Substitutions in a minibinder for a Leptospira CoA-binding domain-containing protein

A leucine on a target loop, approached by side chains from neighboring binder helices, is the landmark of this site. The target is a CoA-binding domain-containing protein from Leptospira, possibly a single domain of it, and the minibinder has 75 residues. All structures and binding effects described here are predicted by computation, not measured.

Target sequence: MNVADSEIKSLLTSYQNITVYGLSNDPSKPSHYVPVYIRDKGWGVVGTYPKEHSVGGFTIYKSLKDVPKENRKFIDVFRSSDKIPEVIDEILSLGGTEVIWLQLGIYHPEAEKKAEEAGIRVVSNRCLIIEHRNYF

Starting binder: QNLTPAQYARQMMARMREMKRKIEQGSPAAMREFRQAMRNGEIRRGARYAQEENEEEGDAFLPLYVQVFEALKAQ

Backbone model:
């Protein structure tokens, strides 16, 4: 199983910088307004998006490999569950990631187990806004 | 419950709309119901099922969940 409920607050206290995998320029999408919320709470937030696009107030890289290693410790993922195996394989190939957070509606038990076996703490199917609000 | 995932997701969204209304009116029972559904994973299961149905339904689920959560916190 993933990070226990009792550990969520500790995790959110330990990290103040994230990479949002799939940061959208569409204000109606969770992949946009969740990053905005967390940035507004004082966190350092960068994003990745595989195509040319711009999101005001954020640095967006085309690929996770282009994100500085110090910014890849905590990765917040907005990709459909069927894409999570390839996302996790990408993360593992780069190294240096300590936390993977799969947003609400996103889970893949087999891929999550692979990340956990590599020593990464995994949160799945949880909303970062809800969890942050619950503890802060 | 013999609900399909899609039916479960729609039922959960309807439940959340009703819980939001009752929480805004100060109902302690609705507050307890919502906290329990959060704690036991019922809401997160609904979110998972909504996302599996299609992107539009999944995208609609989160704003509703946040709205109900904010209503609870305001009490």
């Amino acid at each position: 199983m993933n990070v226990a409920d009792s550990e969520i607050k500790s995790l959110l206290t330990s990290y103040q910088n994230i990479t949002v995998y799939g940061l959208s320029n569409d204000p109606s999408k969770p992949s946009h307004y969740v990053p905005v919320y967390i940035r507004d709470k004082g966190w350092g937030v960068v994003g990745t998006y595989p195509k040319e696009h711009s999101v005001g107030g954020f640095t967006i890289y085309k690929s996770l490999k282009d994100v500085p290693k110090e910014n890849r410790k905590f990765i917040d993922v907005f990709r459909s569950s069927d894409k999570i195996p390839e996302v996790i394989d990408e993360i593992l190939s780069l190294g240096g990631t300590e936390v993977i957070w799969l947003q609400l509606g996103i889970y893949h038990p087999e891929a999550e187990k692979k990340a956990e076996e590599a020593g990464i703490r995994v949160v799945s199917n949880r909303c970062l806004i809800i969890e942050h609000r619950n503890y802060f | 419950q013999n609900l399909t995932p899609a039916q479960y997701a729609r039922q959960m969204m309807a439940r959340m709309r009703e819980m939001k209304r009752k929480i805004e009116q100060g109902s302690p029972a609705a507050m307890r119901e919502f906290r329990q559904a959060m704690r036991n994973g019922e809401i997160r299961r609904g979110a998972r099922y909504a996302q599996e149905e299609n992107e539009e339904e999944g995208d609609a689920f989160l704003p509703l969940y946040v709205q109900v959560f904010e209503a609870l916190k305001a009490q």

That leucine is the target's L104. Binder helix 3 runs past it and along the target loops bearing Y107 and N125, while helix 4 spans from the target's K29 and P30 to its helical I130 and R133. Each trial makes one substitution in the reference, meaning the best binder so far, and is judged against it.

1. Q: Binder R48, in helix 3, lies against the target's Y107. Which way, if any, does R48→E move binding? A: Downward: predicted binding deteriorates, and R48 stays. The variant cannot be placed on the target with confidence. Arginine's long, positive side chain may suit the aromatic ring better than a shorter, negative glutamate does.

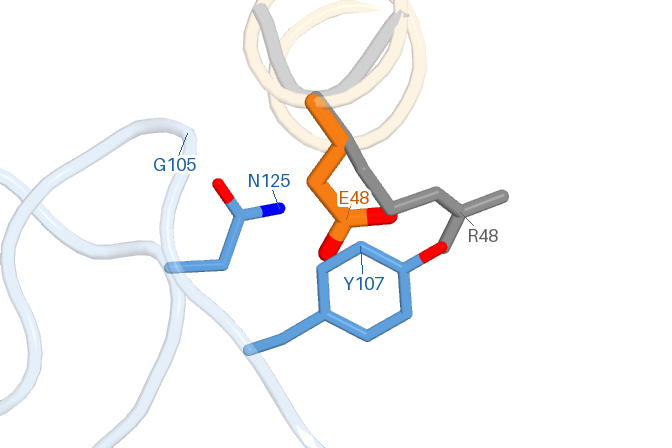
R48→E overlaid on the reference pose near target G105, Y107 and N125, with the old side chain gray, the new one orange and target residues blue. In every panel, a dashed line is a polar contact in that particular model; some don't hold up in repeat predictions, and the text doesn't count them.

2. Q: Binder Y65, in helix 4, rests on the target's L104 and I130. What is the expected effect of Y65→N? A: It is expected to diminish binding, so Y65 remains. No reliable bound arrangement emerges. Asparagine is probably too small and polar to cover these hydrophobic side chains.

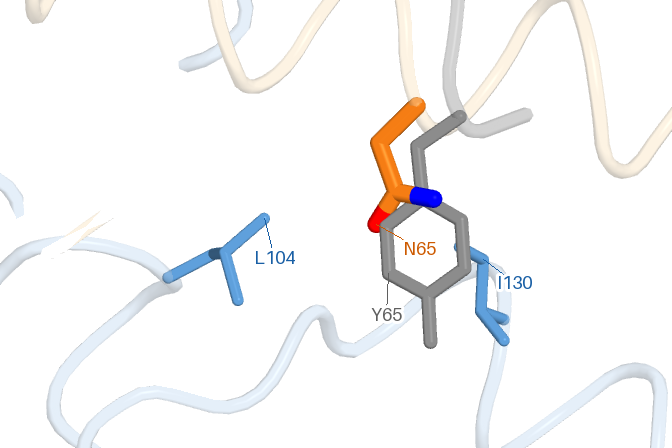
Y65→N beside target L104 and I130.

3. Q: Binder Q67, in helix 4, has no consistent contact with the target. Q67→E: keep or toss? A: Either would do, as predicted binding is about the same; the reference retains Q67. E67 does not engage the target either, which probably explains the tolerance. Elsewhere, binder K73 settles against target R133, while binder E70 stops packing there. Binder E55 loses its salt bridge to target K29, and binder L62 leaves target Y33.

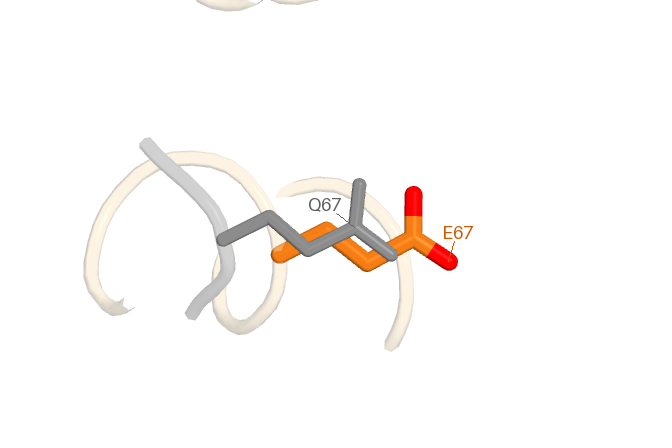
Q67→E, with no target residue near enough to draw.

4. Q: Binder F69, in helix 4, leans on the target's I130, R133 and N134. Is binding preserved with F69→V? A: No, it is predicted to be reduced, and F69 stays. The variant's placement is uncertain, so its contacts offer no explanation. One possibility is that valine, branched near the backbone, fits this helical position poorly and offers neither a ring's reach nor a polar group.

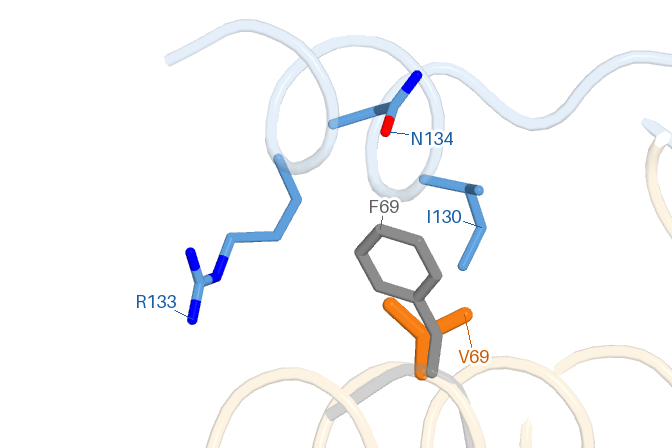
F69→V overlaid on the reference pose, with target I130, R133 and N134.

5. Q: F69→H puts a smaller, polar ring where the binder's phenylalanine meets target I130, R133 and N134. Is binding tighter, looser or the same? A: About the same in the prediction, so the reference is unchanged. H69 holds on to those neighbors and adds a hydrogen bond to target N134. Its flat ring and new bond may together make up for the lost hydrophobic surface.

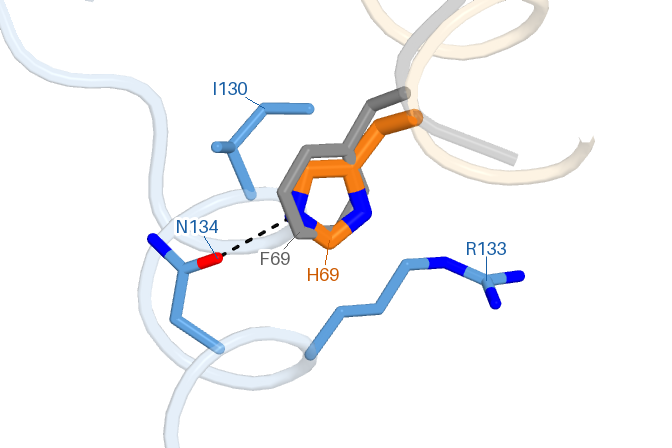
F69→H next to target I130, R133 and N134.

6. Q: Binder E52, in helix 3, touches the target's Y107 and hydrogen-bonds to it. In which direction, if any, does E52→L shift binding? A: Downward: modelled binding weakens, and E52 is retained. The variant has no dependable pose. Leucine's side chain cannot form the hydrogen bond, which suggests that hydrophobic contact alone is a poor replacement here.

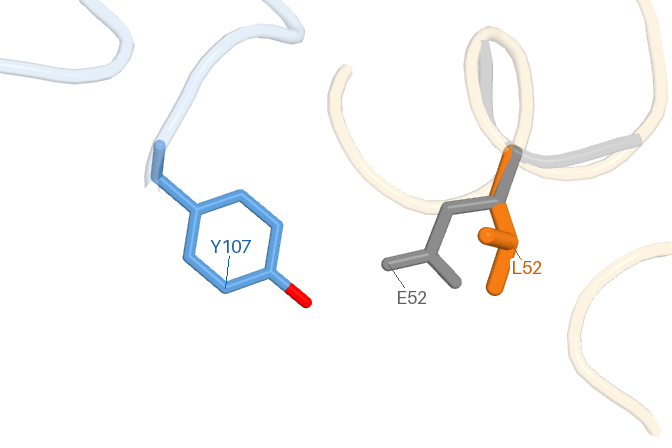
E52→L overlaid on the reference pose, beside target Y107.

7. Q: Binder L62, in helix 4, sits among the target's P30, Y33, L104 and C127. What effect is expected from L62→H? A: It is expected to enhance binding greatly, and the variant becomes the reference. H62 still touches target P30, L104 and C127, but not Y33. Binder R48 gains contact with target N125, binder D59 loses its salt bridge to target K29, and binder E70 no longer packs against target R133. These shifts do not readily explain so large a gain, though a flat, partly polar ring may fit between the target's loops better than leucine.

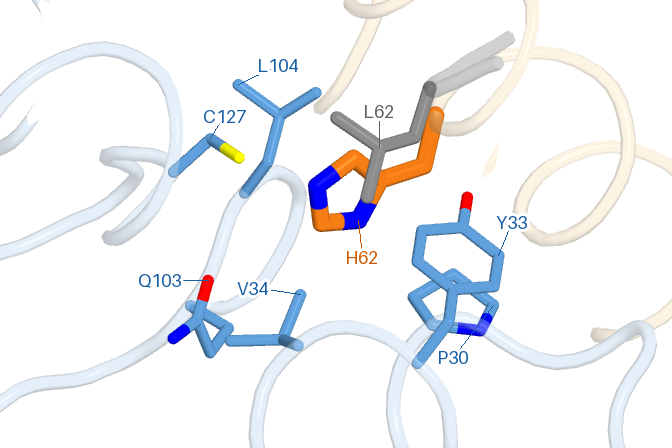
L62→H among target P30, Y33, V34, Q103, L104 and C127.

8. Q: In this reference, binder P63 in helix 4 touches the target's Y33. P63→R: keep or toss? A: Keep; predicted binding improves greatly, and the reference now carries both H62 and R63. R63 trades the Y33 contact for a hydrogen bond to the backbone of target S28, and binder D59 comes to rest on target P30. The gain may reflect the new bond, the removal of a proline that constrains the helix, or both.

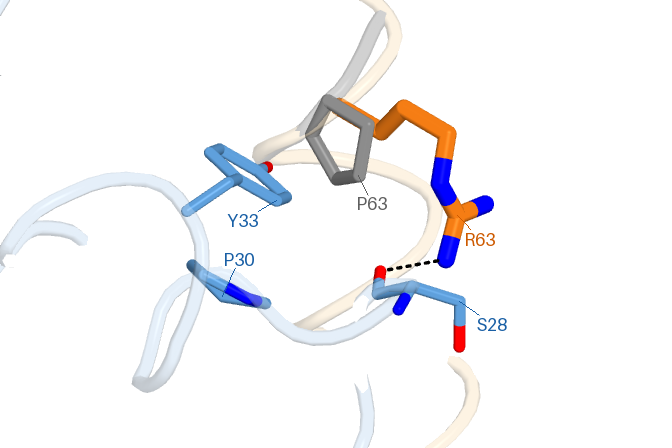
P63→R near target S28, P30 and Y33.

9. Q: Binder R63 reaches the backbone of the target's S28. Does R63→T preserve binding? A: Yes, predicted binding is essentially preserved, and R63 stays in the reference. T63 hydrogen-bonds to target Y33 instead, through both backbone and side chain. Arginine's charge and length therefore seem dispensable. Both residues can donate hydrogen bonds, which proline cannot.

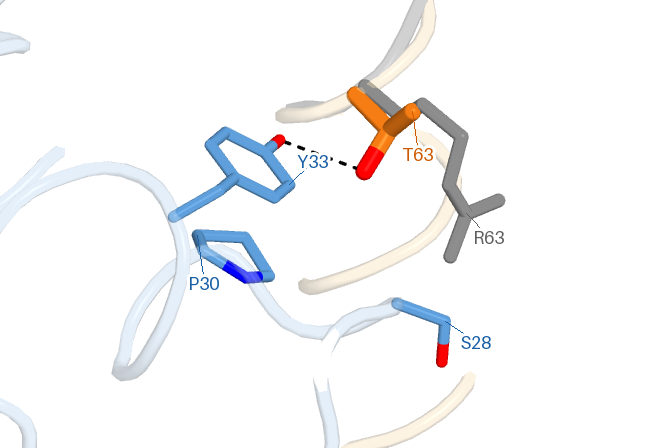
R63→T with target S28, P30 and Y33.

10. Q: Binder E70, in helix 4, forms a salt bridge with the target's R133. What is the verdict on E70→A: tighter, looser or the same? A: Computed binding is about the same, and the substitution is not carried forward. A70 only grazes target R133. The lost salt bridge apparently adds little, perhaps because water competes for both charges.

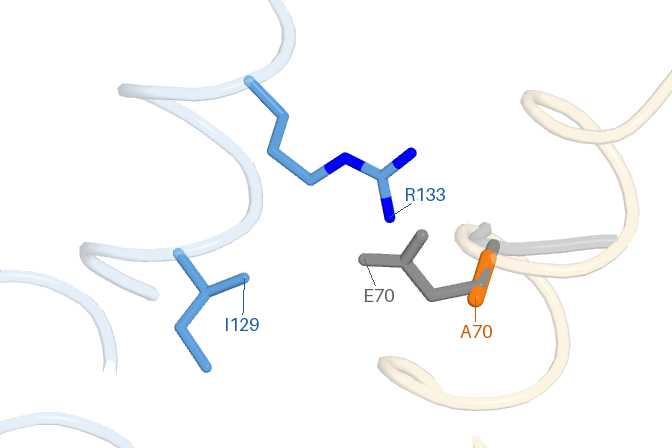
E70→A near target I129 and R133.

11. Q: Binder F61, in helix 4, just brushes the target's L104. Does F61→Y move binding in either direction? A: No clear change is predicted, and F61 remains. Y61 makes no lasting contact with the target, so the added hydroxyl probably lies outside the interface.

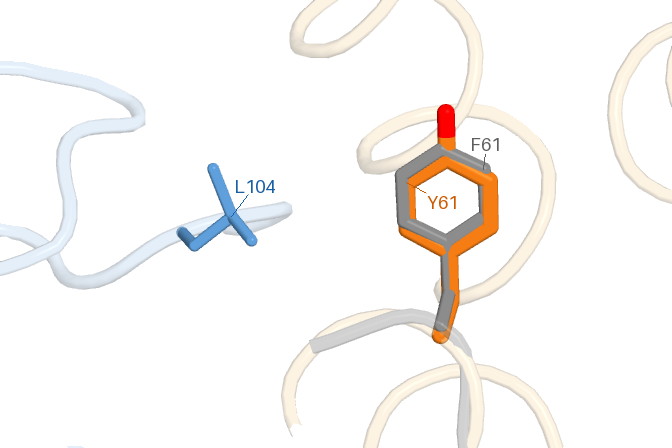
F61→Y beside target L104.

12. Q: Binder E55, in helix 4, makes a salt bridge to the target's K29. What should be expected of E55→W? A: It is expected to have little effect on binding, so the reference keeps E55. W55 lies against target F78, R79, S80 and I106, and binder Q51 also meets target S80. The new packing may simply offset the lost charge pair.

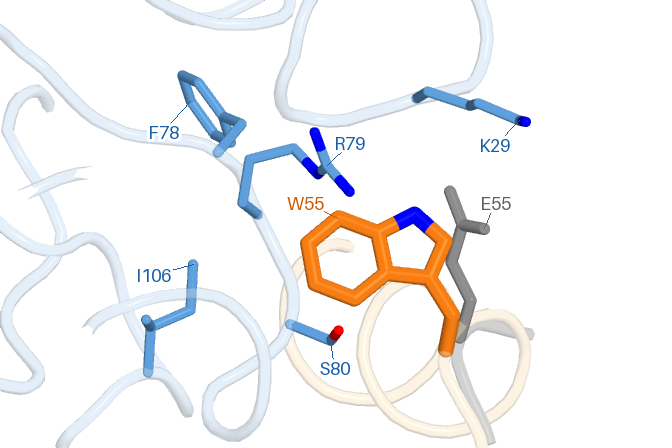
E55→W with target K29, F78, R79, S80 and I106.

13. Q: Binder F69 now rests against the target's I130 and R133. F69→S: keep or toss? A: Either, since predicted binding hardly changes; F69 stays. S69 hydrogen-bonds to target R133. Binder V66 gains contact with target I129 and a backbone hydrogen bond to R133, and binder D59 regains its salt bridge to target K29. These additions may compensate for the missing ring. Serine, like histidine, has a polar group that valine lacks, although the earlier trials use a different reference.

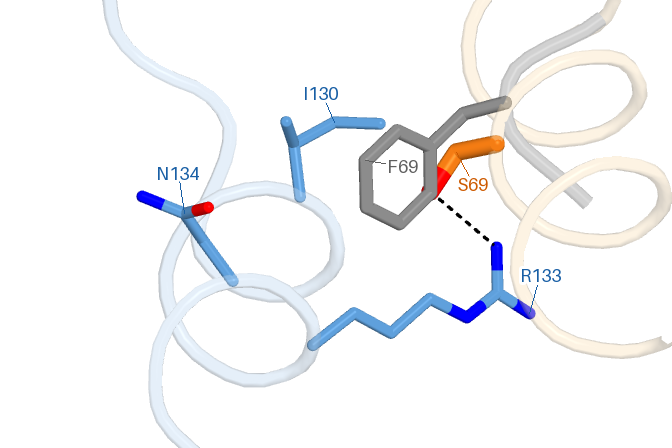
F69→S near target I130, R133 and N134.

14. Q: Binder Y65 covers the target's L104 and I130. Is binding preserved when Y65→F removes its hydroxyl? A: Yes, modelled binding is essentially preserved, and the reference stands. F65 covers the same residues. Together with the asparagine result, this suggests that the ring is the useful part.

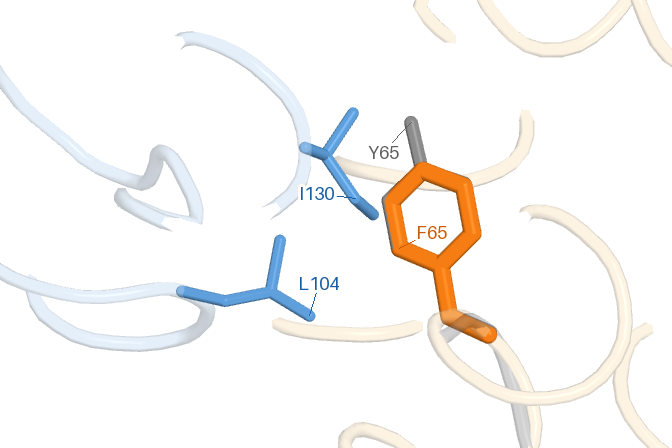
Y65→F alongside target L104 and I130.

15. Q: E70→D shortens the binder side chain that pairs with the target's R133. Tighter, looser or the same? A: Predicted binding is about the same, and E70 is retained. D70 still makes the salt bridge. As with alanine, the position appears undemanding.

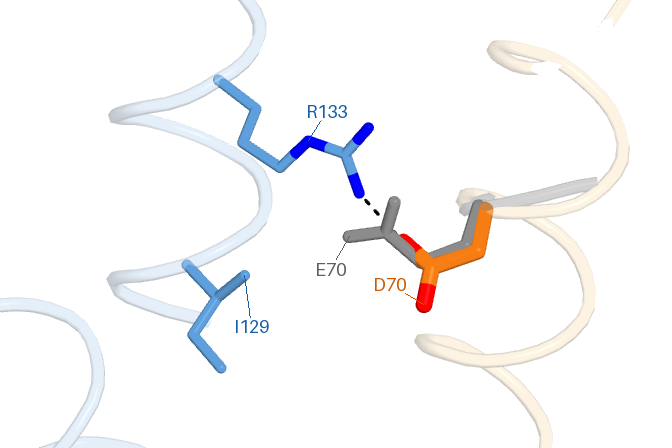
E70→D beside target I129 and R133.

16. Q: Binder V66, in helix 4, lightly touches the target's C127 and I130. Which way, if any, does binding go with V66→F? A: Downward: predicted binding deteriorates, and V66 stays. F66 lies against target I129 instead. The bulky ring may not fit valine's space, and could disturb how the helix sits on the target.

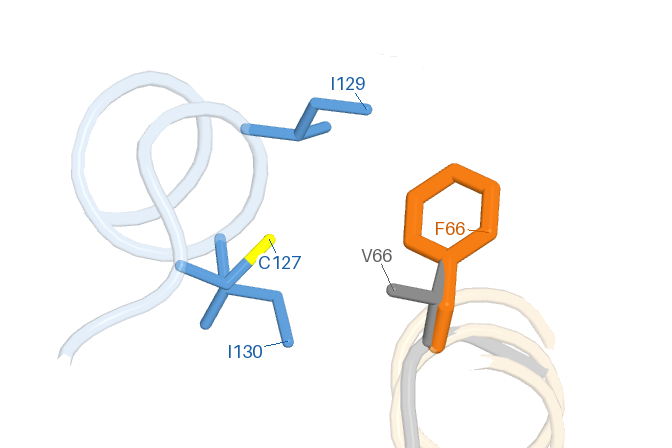
V66→F with target C127, I129 and I130.

The best design overall carries L62→H and P63→R. It is predicted to bind far better than the starting binder, and its interface is modelled with confidence.

Final binder: QNLTPAQYARQMMARMREMKRKIEQGSPAAMREFRQAMRNGEIRRGARYAQEENEEEGDAFHRLYVQVFEALKAQ

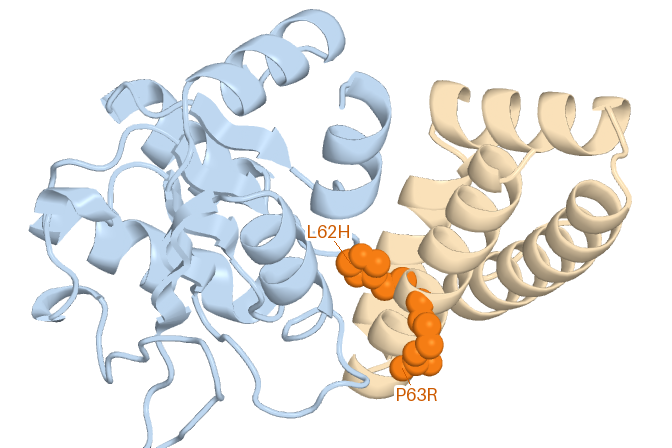
The final complex, with the target pale blue, the binder pale orange and the side chains from L62→H and P63→R as orange spheres.

What does this target want from a binder? The predictions favor histidine at binder position 62, set among target P30, L104 and C127. At 63 they favor a hydrogen-bonding residue, such as arginine or threonine, over proline. They also favor an aromatic ring at 65 across target L104 and I130, a compact side chain at 66, and binder R48 and E52 beside target Y107.

Binder positions 55, 61, 67 and 70 tolerate the substitutions tried, and extra contacts do not necessarily improve predicted binding. Position 69 accepts phenylalanine, histidine or serine, each in the setting where it is tried. The predictions argue against reversing the charge at 48, replacing the hydrogen-bonding glutamate at 52 with leucine, and placing a small polar residue at 65, a bulky ring at 66 or valine at 69.